Q: The target is a DUF736 family protein from Rhizobium.

Target sequence: MKIGRFERTEQGFKGRIITLECQSEKVEIRSKKEEGAYDVLINGADVGYAKVSGVDRDVIVVQIDDPSFDAPIEAQLRPDGIWFALERKRS

Starting minibinder: MLKRKLKRLFRKLVRKYRREYSGDSAESDKAIAVSLFFEFAERVYDAKSKREAKEVVEAFLEVLDENKGFAYSKLAKDAAKKFARRKGLIN

Co-folded model of the target and the binder:
């Protein structure tokens, strides 16, 4: 279930998260000093983290826990044409 | 003209997501609604003018009305109205 669209930047990724409850236009997945690790920021506020998958180097596992969402978000960021798609797993 | 093309697109997306998330569960209805709303909101964000954005909103709401009585339609419509009001696209 696709909930975001991102583009690559020099600092990591930037894009949007779109759910029924929240629409955030200023989302950044920013590289940390530790290789394969990222901070997740919404409007400049730290709301989560991300890490390159241990099983697929083209996938970044994203976790967001912010009051603006009715539940924590667990998703995967992966290439999708010229963009990167943020996909939330169905239960 | 643009609105007619958008309605055709949204009708196709309704059929697509109903097939993809088949079932009469609350989970399936939410997945359909989330997916439809994502498609809609992306086109609002990508609109090149306020007039174009209003046409996206009108087209989406009209297609949802054609599907009145389904839980996914009500979920998507409630979210679309809140989103459109926040962006000044409807009253």
């Amino acid at each position: 279930m696709k909930i975001g669209r991102f583009e690559r930047t020099e600092q990591g990724f930037k894009g949007r998260i779109i759910t029924l409850e929240c629409q955030s236009e200023k989302v950044e997945i920013r590289s940390k000093k530790e290789e394969g690790a990222y901070d997740v920021l919404i409007n400049g506020a730290d709301v989560g983290y991300a890490k390159v998958s241990g099983v697929d180097r083209d996938v970044i596992v994203v976790q967001i826990d912010d009051p603006s969402f009715d539940a924590p978000i667990e998703a995967q960021l992966r290439p999708d044409g010229i963009w990167f798609a943020l996909e939330r797993k169905r239960s | 003209m643009l609105k007619r093309k958008l309605k055709r697109l949204f009708r196709k997306l309704v059929r697509k997501y109903r097939r993809e998330y088949s079932g009469d569960s609350a989970e399936s209805d939410k997945a359909i609604a989330v997916s439809l709303f994502f498609e809609f909101a992306e086109r609002v964000y990508d609109a090149k003018s306020k007039r174009e954005a209003k046409e996206v909103v009108e087209a989406f709401l009209e297609v949802l009305d054609e599907n009145k009585g389904f839980a996914y339609s009500k979920l998507a419509k409630d979210a679309a109205k809140k989103f459109a009001r926040r962006k000044g696209l409807i009253n």

All structures and binding effects here are computed, and none has been tested experimentally.

The binder's D46, in helix 2, forms salt bridges with target R5 and R16. What does D46A do to complex formation?

A: It is predicted to leave it about the same. Alanine gives up both bridges, so they seem dispensable, perhaps because binder E42 pairs with the same arginines. The parent sequence keeps D46.

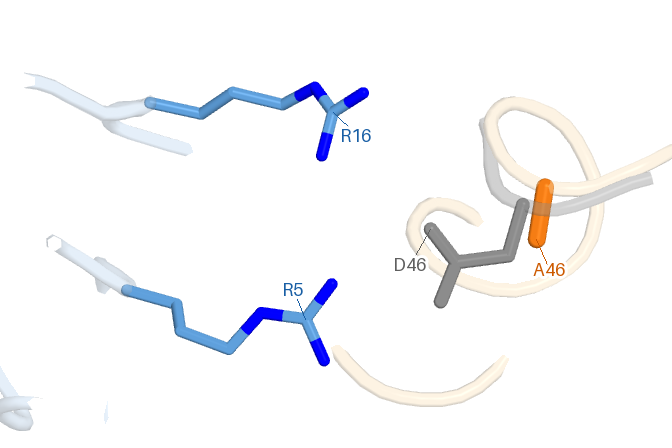
D46A beside target R5 and R16, with the old side chain gray, the new one orange and target residues blue. Dashes in these pictures mark polar contacts in a single prediction; the description keeps to bonds found in a majority of the models.

Q: Binder Y45, in helix 2, lies against target R16, I18 and E25. Does Y45F make a better binder?

A: Yes, it is predicted to, and this mutant becomes the parent sequence. Phenylalanine keeps those contacts and adds target Q23, although binder K87 loses its salt bridge to target E25. Without the hydroxyl, the ring may settle more comfortably.

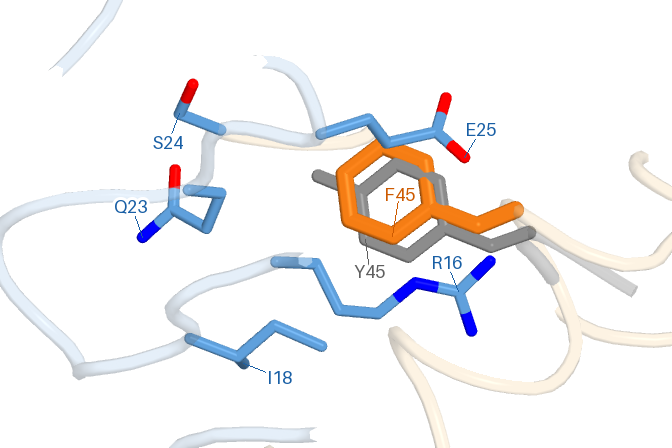
Y45F with target R16, I18, Q23 and E25.

Q: Binder F37, in helix 2, touches target I18, T19, L20 and Q23. How's binding affected by F37L?

A: Negatively, in the prediction. Leucine misses T19, and binder F45 loses target Q23. Covering this strand and loop probably takes the broader ring.

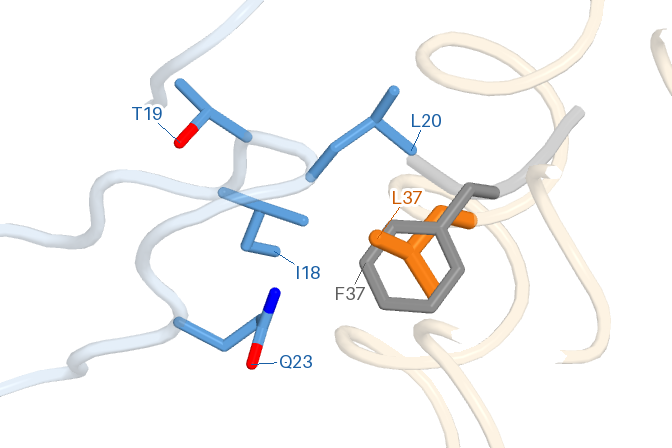
F37L with target I18, T19, L20 and Q23.

Q: Binder F83, in helix 4, rests against target Q23. Is F83S likely to harm binding?

A: Yes, it is predicted to be very harmful. Serine makes no lasting target contact, and binder A79 loses target L20. The ring may help position helix 4 against this loop.

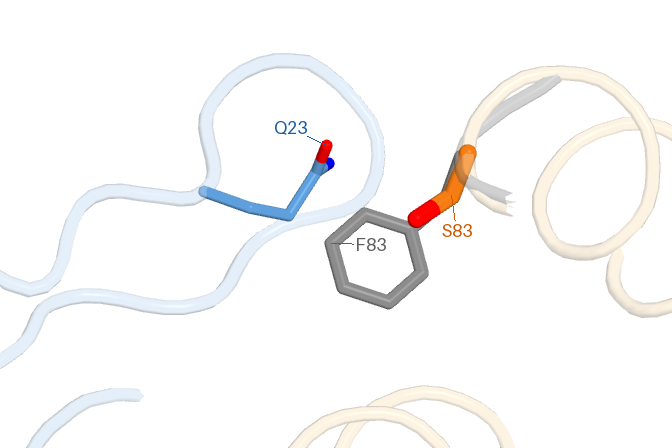
F83S with target Q23.

Q: What is predicted for complex formation if that same ring beside target Q23 gains a hydroxyl, through F83Y?

A: It is predicted to be strongly disfavoured. Tyrosine still meets Q23, but binder F45 loses target I18 and Q23. The hydroxyl may disturb neighbouring packing, so being aromatic seems insufficient here.

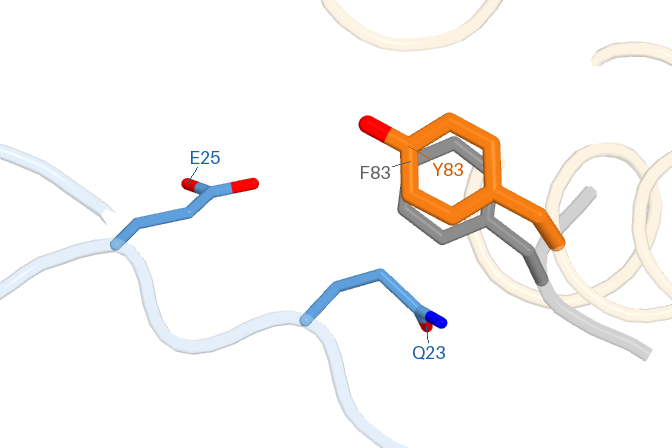
F83Y with target Q23 and E25.

Q: Binder S35, in helix 2, only grazes target M1. Does S35M improve the binder?

A: No, it is predicted to be far worse. Methionine merely brushes target M1 and K2, and the contacts don't explain the drop.

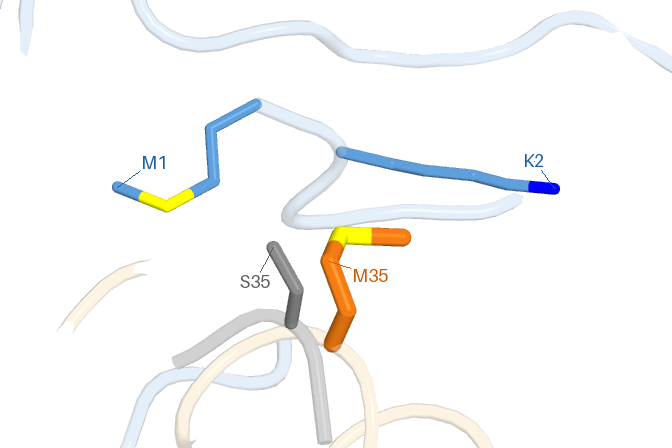
S35M with target M1 and K2.

Q: Binder F38, in helix 2, covers target K2, I3, G4 and I18. How does F38L affect binding?

A: Very negatively, as modelled. Leucine keeps the other contacts but loses G4. Glycine has no side chain, so a flat ring can probably lie close to the strand there in a way branched leucine cannot.

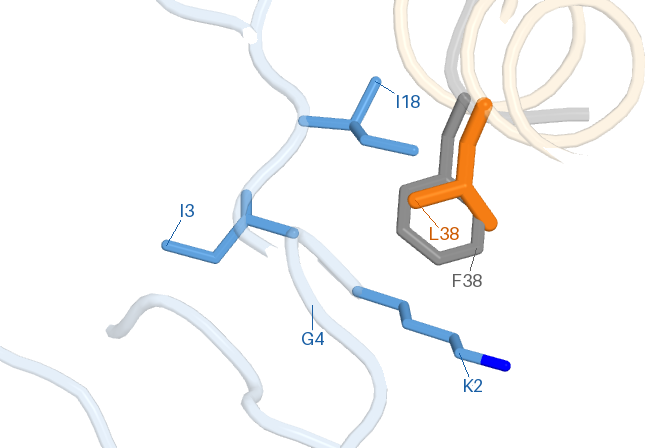
F38L with target K2, I3, G4 and I18.

Q: Binder E42, in helix 2, forms salt bridges with target R5 and R16. Is E42P likely to hurt binding?

A: Yes, severe harm is predicted. Proline touches target I18 but loses both bridges, and binder D46 loses its own to R5. Proline probably also distorts the helix.

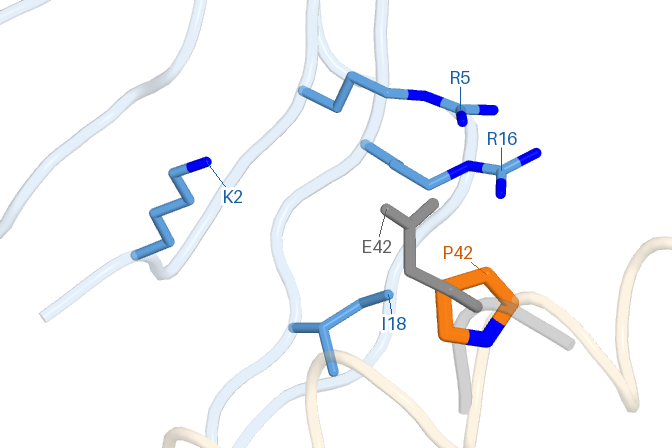
E42P with target R5, R16 and I18.

Q: Binder E27, in helix 2, has no consistent target contact. What should E27K do to complex formation?

A: It is expected to leave it essentially unaffected. Lysine only skims target S91, suggesting the position is too peripheral for its charge to matter. E27 stays.

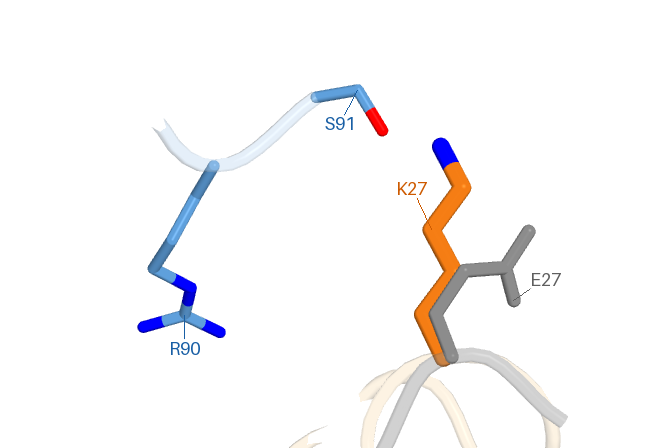
E27K with target R90 and S91.

Q: Returning to binder E42 and its bridges to target R5 and R16, does E42L make a better binder?

A: No, the prediction is a worse one. Leucine touches target R5 and I18 without pairing charges, and binder D46 loses its bridge to R16. Since leucine suits helices, the acidic group itself seems to matter.

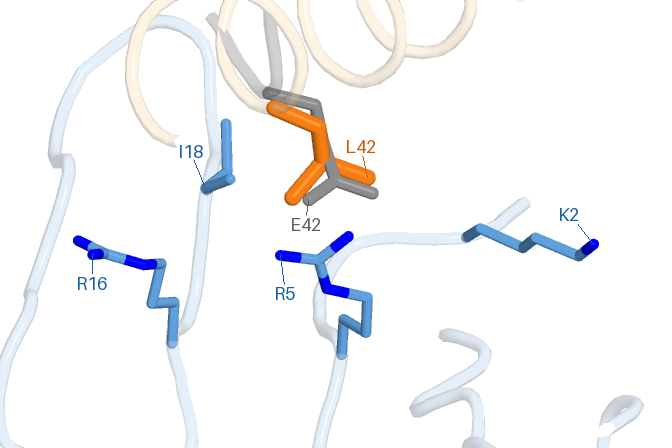
E42L with target R5, R16 and I18.

Q: Binder A79, in helix 4, sits against target L20. How's binding affected by A79M?

A: It is predicted to suffer greatly. Methionine still touches L20, but binder F37 loses target T19. The extra bulk may crowd the loop.

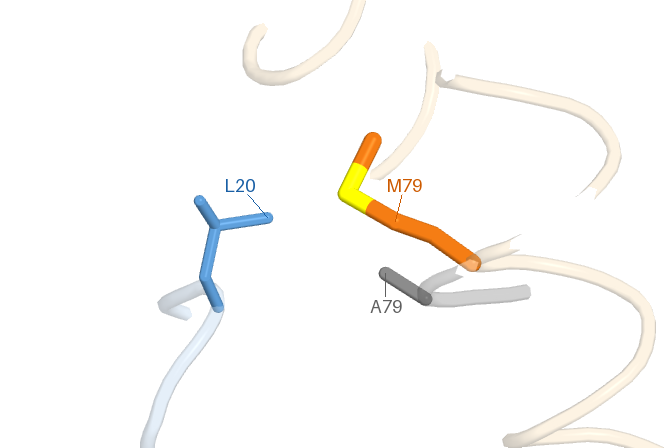
A79M with target L20.

Q: Binder V34, in helix 2, contacts target M1 and L20. Is V34Q likely to be harmful to binding?

A: No, it is predicted to help, and joins Y45F in the parent sequence. Glutamine lies against target M1, I3 and T19 and hydrogen-bonds to the backbone of K2, I18 and L20. Its amide both donates and accepts hydrogen bonds, probably satisfying backbone groups that valine cannot.

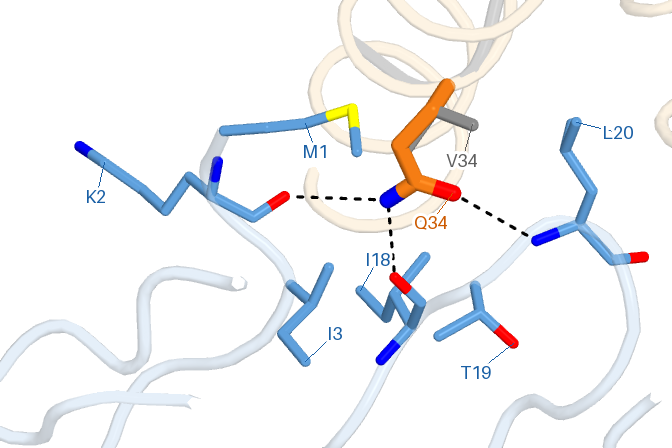
V34Q with target M1, K2, I3, I18, T19 and L20.

Q: Binder F38 spans target K2, I3, G4 and I18. What is the outlook for complex formation with F38Y?

A: Little change is predicted, so F38 stays. Tyrosine keeps those contacts and adds a hydrogen bond to the G4 backbone, which may only repay the cost of taking its hydroxyl out of water. The ring appears to be what counts.

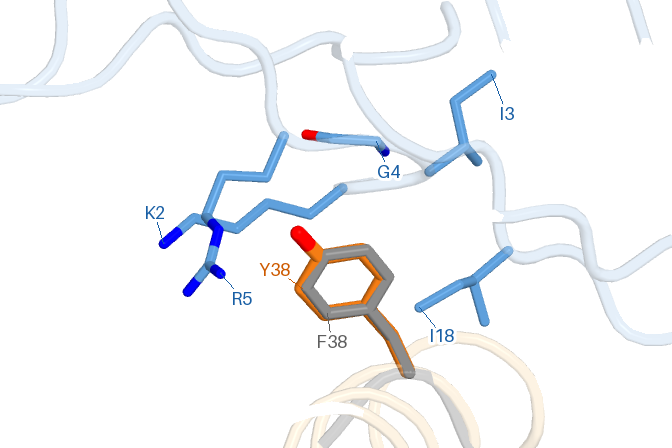
F38Y with target K2, I3, G4 and I18.

Q: With Q34 in the binder, its F83 still touches target Q23. Does F83Y make this parent sequence better?

A: No, it is predicted to be worse. Tyrosine keeps Q23 and binder K87 regains its bridge to target E25, but binder F45 again loses Q23. The hydroxyl seems to unsettle its neighbours in both backgrounds.

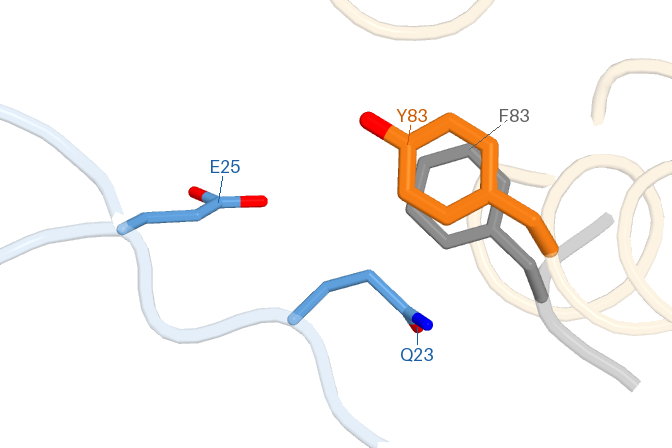
F83Y in the Q34 binder, with target Q23 and E25.

Q: Binder A41, in helix 2, touches target I18. How does binding respond to A41I?

A: Negatively, by prediction. Isoleucine keeps I18, but binder E42 and F45 both lose it. The larger side chain probably displaces them.

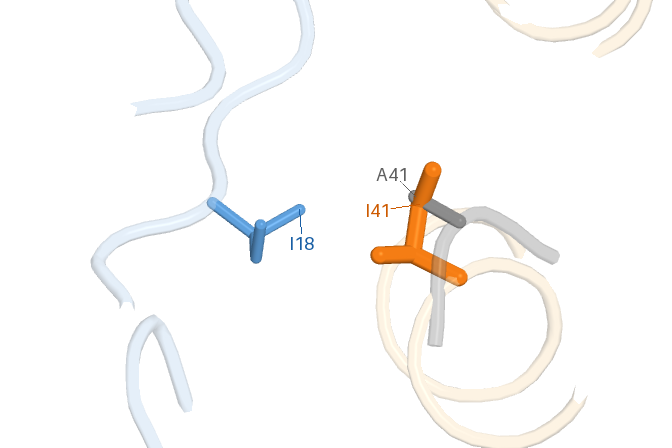
A41I with target I18.

Q: Back at binder A79, beside target L20, is A79L likely to harm binding?

A: Yes, a large loss is predicted. Leucine touches L20, but binder F37 loses target T19 and L20, and binder Q34 loses its hydrogen bond to target K2. As with methionine, there seems to be too little room.

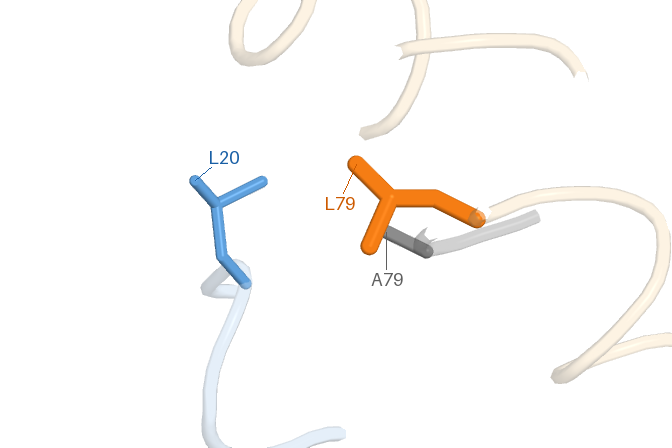
A79L with target L20.

Q: Which design comes out best overall?

A: The mutant carrying the substitutions V34Q and Y45F. It is predicted to bind far better than the starting design, with a confidently modelled interface.

Final sequence: MLKRKLKRLFRKLVRKYRREYSGDSAESDKAIAQSLFFEFAERVFDAKSKREAKEVVEAFLEVLDENKGFAYSKLAKDAAKKFARRKGLIN

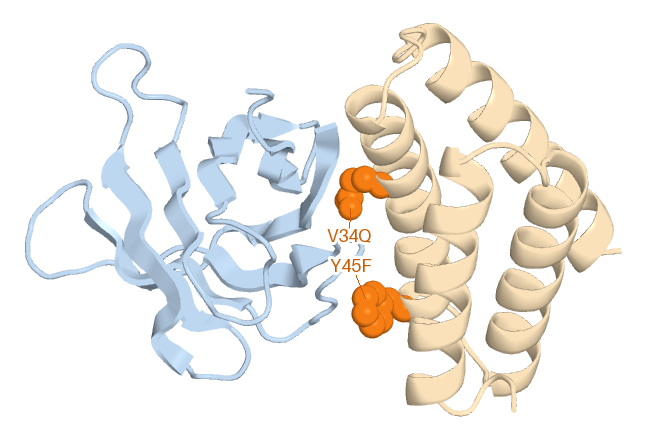
The final complex, with the target pale blue, the binder pale orange and binder Q34 and F45 as orange spheres.

Q: What does this target want from a binder?

A: The predictions favour a helix 2 that covers target I18 and its surroundings. On the binder, that means glutamine at 34 to hydrogen-bond with the target backbone, phenylalanine at 37 and 45, and phenylalanine or tyrosine at 38. Glutamate at 42 suits target R5 and R16, while the charges at binder 27 and 46 seem to matter little. From helix 4, binder A79 meets target L20, while binder F83 and R86 meet target Q23, though R86 is never varied.

The predictions disfavour extra bulk at binder 41 and 79, leucine at 37 or 38, proline or leucine at 42, methionine at 35, and serine or tyrosine at 83.